# Sequence edits to a minibinder against a HigA family antidote protein

The target was the HigA family addiction module antidote protein from Oscillatoriaceae.

Target sequence: MSVSQLRLLPVHPGEVLFEDFLKPTNMSAKELAAALKVSDGEIAAIINGEGGIEANIALRLARFFGTSEEVWMNLQSRYELEVAKDSLKEAIEREVVPFKT

Starting binder: MEEEERRIKVLRKMRRLLLVLSNLIPFEPKLGEPGLEIAIEILEEMEEMFKEYGLGEDEDGQEYREEWKRLKEKMEAYLKKLEAEAQ

Folding the sequences together gives this model.
Amino acid sequence: MSVSQLRLLPVHPGEVLFEDFLKPTNMSAKELAAALKVSDGEIAAIINGEGGIEANIALRLARFFGTSEEVWMNLQSRYELEVAKDSLKEAIEREVVPFKT
Amino acid sequence: MEEEERRIKVLRKMRRLLLVLSNLIPFEPKLGEPGLEIAIEILEEMEEMFKEYGLGEDEDGQEYREEWKRLKEKMEAYLKKLEAEAQ
């Protein structure tokens, strides 16, 4: 991966959760899982970038951290779009004609 | 090379922090105390990053600084609103 491509690397919501929510509050993934009443494995997968944040976790995070319910779903959907664009955009632009009115 | 690599890592971190801020602000629904504290800490961290790395003067960093300024202004307005409600 080139140095300039590092700047554009999609941001997984697990990176946000770990770097911007857990580390500043000195909370472990295990402590978070216990607080959210979900499995350690589910939180670990999210933080490692191996799983996405689904609605159940997003709602629990929103309640626990006092944010809107949309925060985590917005981060997740943005990540999914950015990953998909990196691999599929040229093919889609070639294959799909915009709707005309 | 090494300086450019460090610059790119800082720019990527700023992009991440702006993504978080843009989702925490506009404050609807109202942020709980942890959410508010996190938003404030991110705004302050980015301010220090602009000073430390000089990115506010960098063409590539100027867009991030302008977005940060808009979000900071929204935060300041929100805090003034909270103060008024507490009186």

All structures and binding outcomes described here were computed rather than measured.

## Trial 1: V20A

As a result of V20A, predicted affinity increased, and the variant became the current lead. In the binder's first helix, Val20 had rested against target Val16 and Phe21, whereas alanine only grazed target Val16 and Asp20. Contacts were also lost elsewhere, so they did not explain the gain.

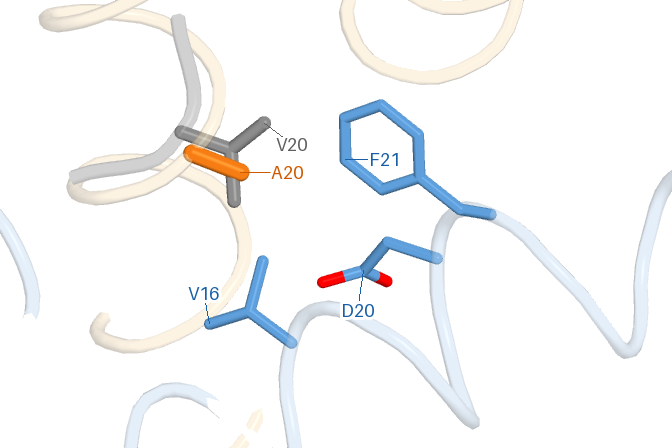
V20A near target Val16, Asp20 and Phe21, with the old side chain gray, the new one orange and target residues blue. Here and below, any dashes link polar atoms that lie close in one sampled model; the text counts only contacts that most of the models share.

## Trial 2: F27Q

F27Q worsened predicted binding relative to the current lead. Phe27, in the loop after the first helix, had no steady target contact, and glutamine added a hydrogen bond to target Ser68. However, binder Pro29 and Leu31 lost their packing on target Ser68 and Thr67, which may have outweighed it.

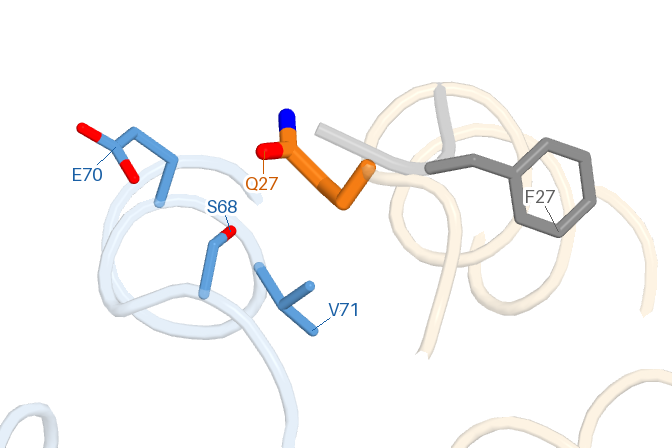
F27Q with target Ser68, Glu70 and Val71.

## Trial 3: L11I and L19E

With L11I and L19E, the modelled interaction was disfavoured. Both edits lay in the first helix, where position 11 was peripheral before and after. Leu19 had packed against target Val11 and Arg78. Glutamate gave up that packing and put a negative charge near target Glu82, making it the likelier cause.

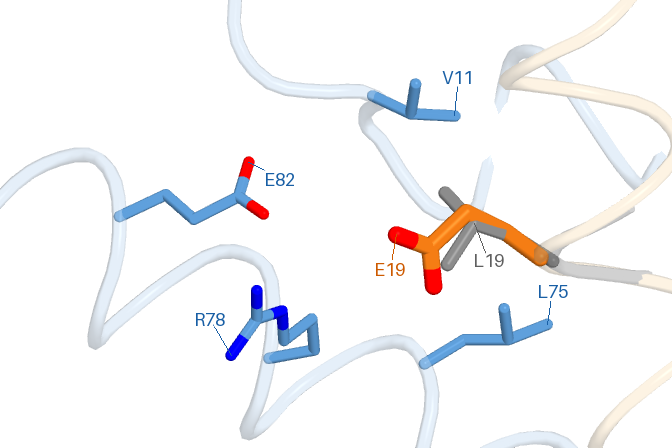
L19E with target Val11, Leu75, Arg78 and Glu82.

## Trial 4: L17K and E41T

L17K and E41T together gave a tighter predicted binder, which became the current lead. In the first helix, Leu17 had only brushed target Asp20, whereas lysine formed a salt bridge with it. Position 41, in the second helix, stayed in marginal contact with target Pro24. The charge pairing plausibly helped, although neither edit was tested alone.

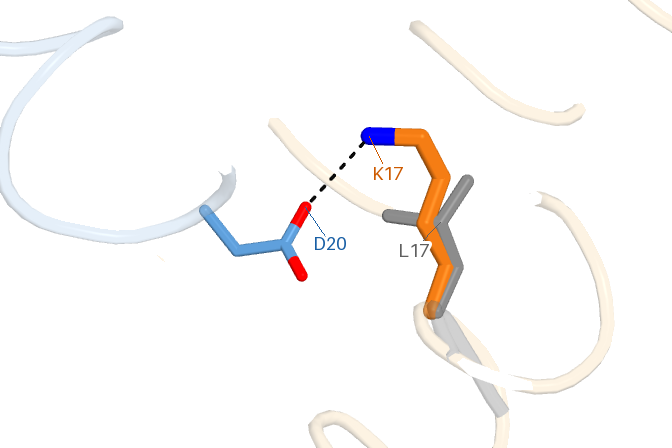
L17K with target Asp20.

## Trial 5: N23A and P34R

The binder was altered by N23A and P34R, and its predicted grip loosened. In the first helix, alanine kept Asn23's contact with target Val71 and reached Leu75, but could not hydrogen-bond to target Asn74. Arginine, like Pro34 early in the second helix, lay against target Phe65. The missing hydrogen bond was one possible cause.

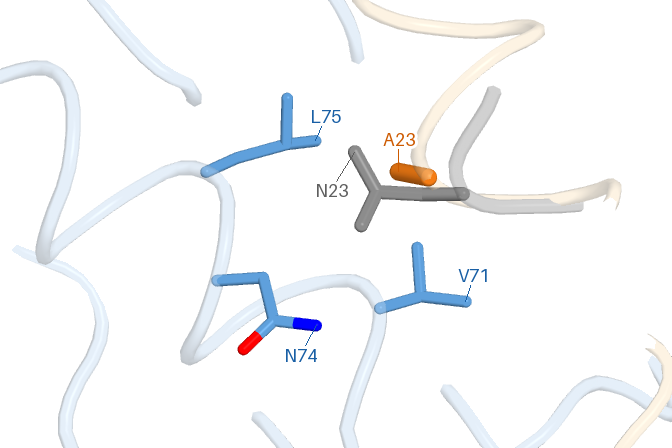
N23A with target Val71, Asn74 and Leu75.

## Trial 6: L19V

As a result of L19V, computed affinity decreased. The shorter side chain still met target Arg78 but no longer reached Val11. This single edit suggested that leucine's length and shape mattered, as well as its nonpolar character.

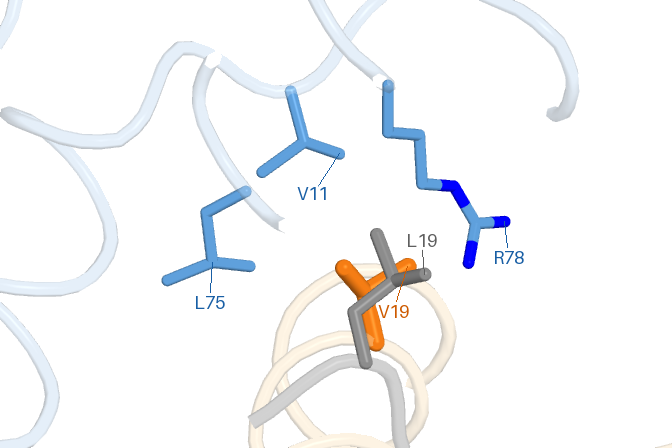
L19V with target Val11, Leu75 and Arg78.

## Trial 7: I38K

I38K greatly worsened predicted binding. From the second helix, Ile38 had packed against target Phe21 and Phe65. Lysine kept the Phe21 contact and hydrogen-bonded to the backbone of target Asp20, but lost Phe65, while binder Leu24 lost Phe21. A flexible, charged side chain apparently served this aromatic patch poorly.

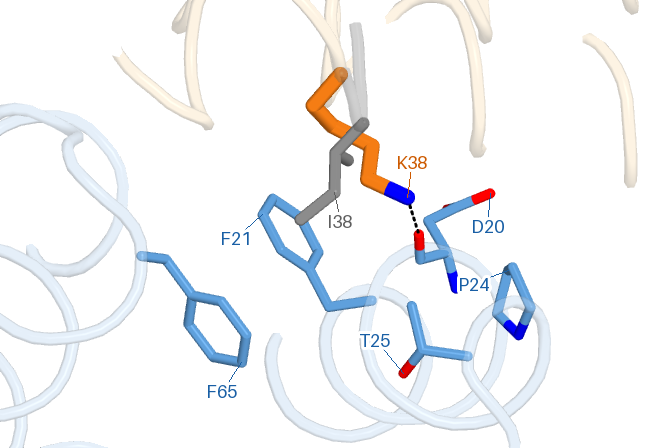
I38K with target Asp20, Phe21, Pro24, Thr25 and Phe65.

## Trial 8: A20V and I38A

Under the A20V and I38A variant, the modelled interaction was strongly disfavoured. The restored valine packed against target Val16, while Ala38 touched target Phe21 but fell short of Phe65. Both edits may have contributed: valine had already fared worse at position 20, and alanine lost the same aromatic contact as lysine at position 38.

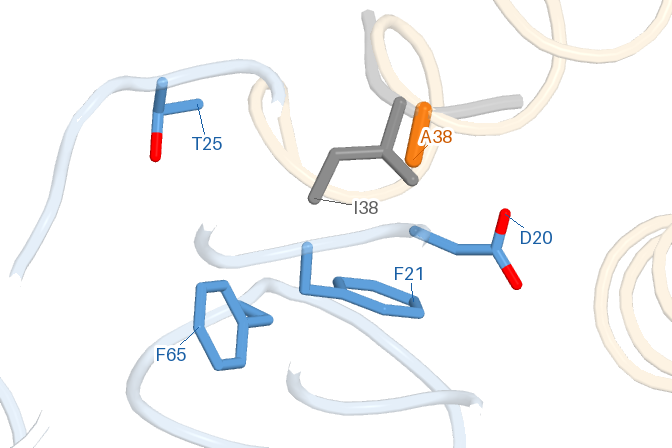
I38A with target Asp20, Phe21, Thr25 and Phe65.

## Trial 9: L19I and G32F

L19I and G32F yielded a much looser predicted binder than the current lead. Isoleucine retained leucine's contacts with target Val11 and Arg78. In the loop, Phe32 leaned on target Gly66, but the backbone hydrogen bond that Gly32 had made there disappeared. Either that loss or a poorer fit of isoleucine could have been responsible.

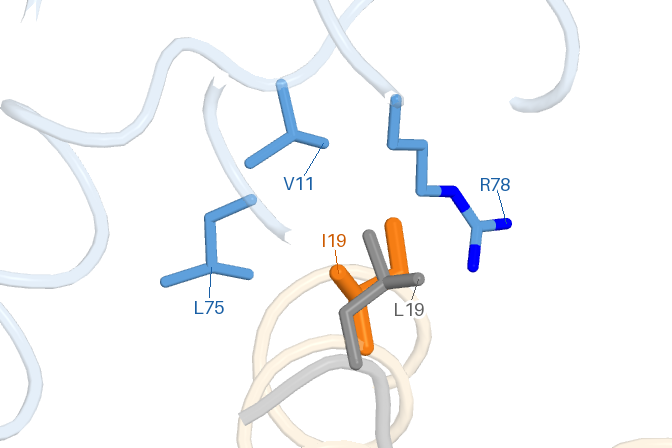
L19I with target Val11, Leu75 and Arg78.

## Trial 10: N23A and E44D

N23A and E44D were introduced, and the predicted hold on the target weakened. Position 44, in the second helix, had no steady target contact with either residue. Ala23 again traded the hydrogen bond to target Asn74 for packing on Leu75, strengthening the inference that this polar contact was useful.

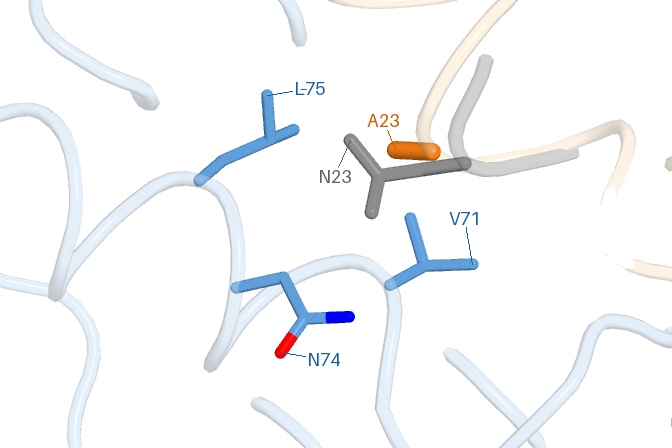
N23A with target Val71, Asn74 and Leu75.

## Trial 11: L19F and P34F

As a result of L19F and P34F, predicted affinity fell sharply. Phe19 still met target Val11 and Arg78, and Phe34 touched target Thr25 as well as Phe65. Binder Ile38, however, lost its contact with Phe65. The bulky rings may have disturbed the fit, but their effects could not be separated.

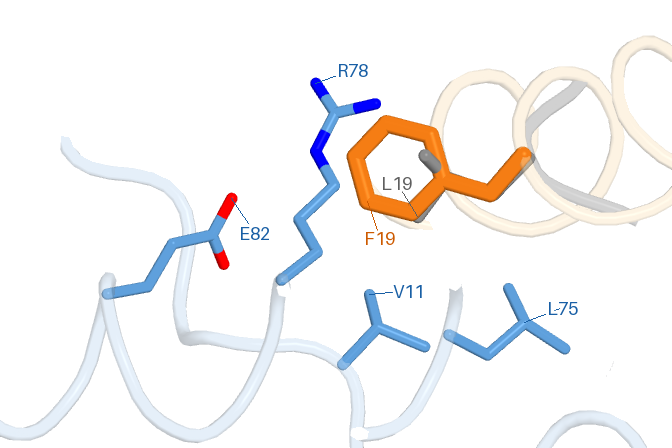
L19F with target Val11, Leu75, Arg78 and Glu82.

## Trial 12: E4Q and G35M

E4Q with G35M worsened modelled binding. In the first helix, Gln4 touched target Leu6, where glutamate had made no steady contact. In the second, Met35 packed against target Phe21 and Phe65, but Gly35's backbone hydrogen bond to Phe65 was lost, as was binder Gly32's to target Gly66. A side chain here probably hindered the close approach of the backbones.

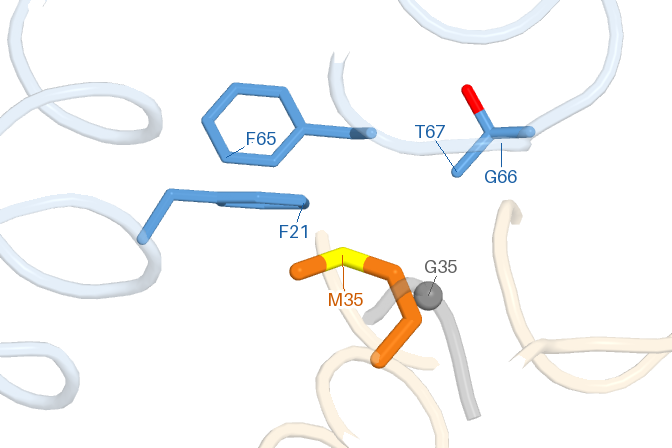
G35M with target Phe21, Phe65, Gly66 and Thr67.

## Trial 13: R15K, F27Q and G32E

With R15K, F27Q and G32E, the predicted interaction was favoured, and this variant became the current lead. In the first helix, lysine kept Arg15's salt bridge to target Glu82 without its like-charge approach to target Arg78. It also packed against target Leu8 and Val11 and hydrogen-bonded to the Leu9 backbone.

Gln27 made no steady contact, and Glu32 preserved the backbone bond to target Gly66. R15K was the likeliest contributor, especially as F27Q alone had fared worse, but it was not isolated.

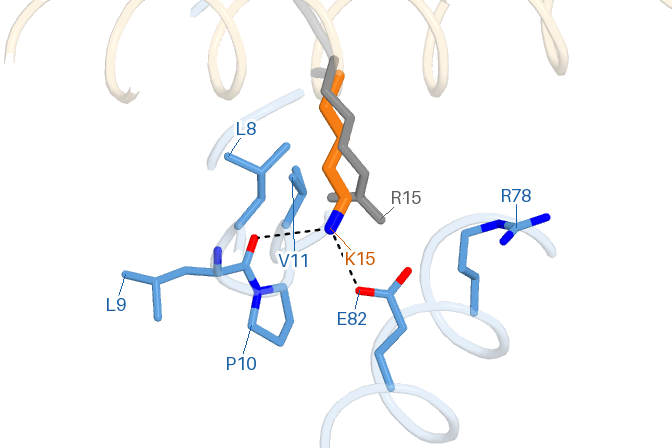
R15K with target Leu8, Leu9, Pro10, Val11, Arg78 and Glu82.

## Trial 14: N23A and P34R

N23A and P34R, now applied to the updated lead, gave a far looser predicted binder. Asn23 had engaged target Val71 and Asn74, and Pro34 had met target Phe65. The variant could not be placed reliably on the target, so no new contacts could be interpreted.

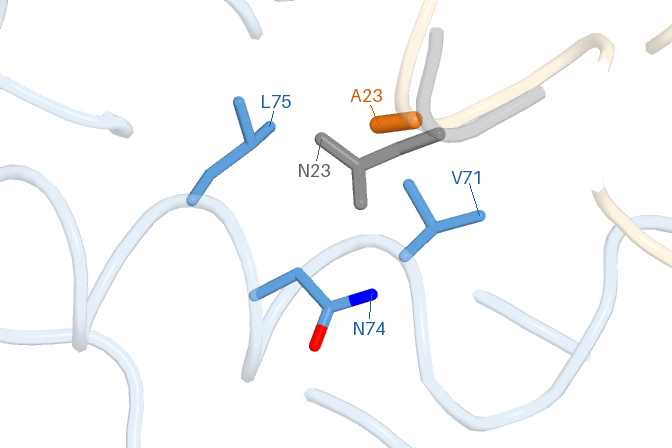
N23A with target Val71, Asn74 and Leu75.

## Trial 15: E33G and P34K

The binder was altered by E33G and P34K, and its modelled grip loosened greatly. Loop position 33 still only skimmed target Phe65, and Lys34 packed against it as proline had. Binder Leu31 and Ile38 lost contact with target Thr67 and Thr25, respectively. Adding glycine and removing proline may have left the loop-to-helix junction too flexible.

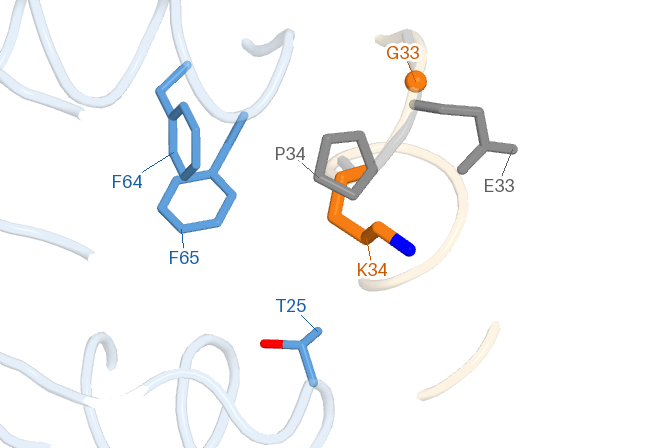
P34K and E33G with target Thr25, Phe64 and Phe65.

## Trial 16: R12H, P34R and D60I

As a result of R12H, P34R and D60I, computed affinity dropped steeply. From the first helix, Arg12 had hydrogen-bonded to the backbone of target Leu9 and Pro10 and formed a salt bridge with Glu15. The shorter histidine contacted only target Glu15, through packing and a hydrogen bond.

Arg34 added bonds to the backbone of target Arg63 and Phe64, and third-helix Ile60 reached target Leu8, where aspartate had only grazed Leu6. Losing the Arg12 network, the proline or both may have outweighed these gains.

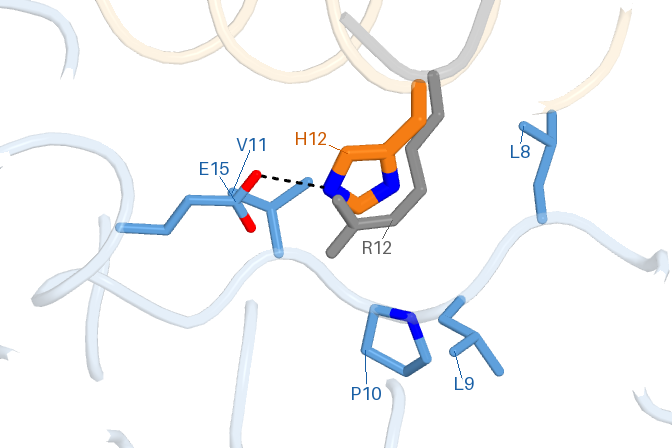
R12H with target Leu8, Leu9, Pro10, Val11 and Glu15.

## Trial 17: L19V, E33P and P34R

L19V, E33P and P34R together made predicted binding much worse. They replaced residues that had met target Val11, Arg78 and Phe65, and no dependable bound arrangement emerged. L19V had already been unfavourable alone, but each edit's share here remained unknown.

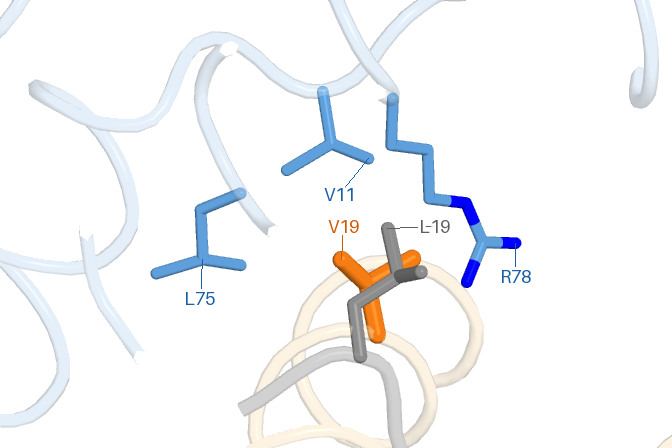
L19V with target Val11, Leu75 and Arg78.

## Final design

The best design came from trial 13 and carried R15K, L17K, V20A, F27Q, G32E and E41T. It was predicted to bind far better than the starting design, with a confidently modelled interface.

Final binder: MEEEERRIKVLRKMKRKLLALSNLIPQEPKLEEPGLEIAITILEEMEEMFKEYGLGEDEDGQEYREEWKRLKEKMEAYLKKLEAEAQ

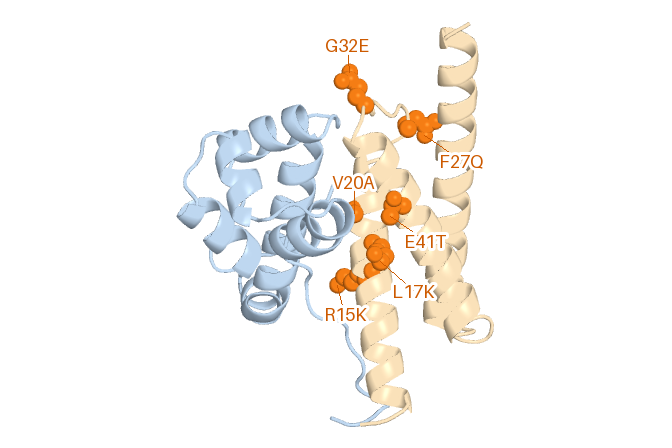
The final complex, with the target pale blue, the binder pale orange and side chains that differ from the start as orange spheres.

## What the predictions favoured

Along the binder's first helix, the predictions favoured positive side chains facing target acids: Arg12 to Glu15, Lys15 to Glu82, Arg16 to Glu15 and Asp20, and Lys17 to Asp20. They also favoured leucine at position 19 against target Val11 and Arg78, a small residue at 20, and asparagine at 23 to bond with target Asn74.

In the loop and second helix, the better designs kept backbone hydrogen bonds from position 32 to target Gly66 and from Gly35 to target Phe65. They also kept a sizeable hydrophobic residue, Ile38, against target Phe21 and Phe65. Every variant lacking Pro34 fared worse, although it was never replaced alone.

The predictions argued against replacing Leu19, shrinking or charging position 38 and, less directly, adding bulk at 32 or 35. New contacts often failed to compensate when established hydrogen bonds or packing were lost.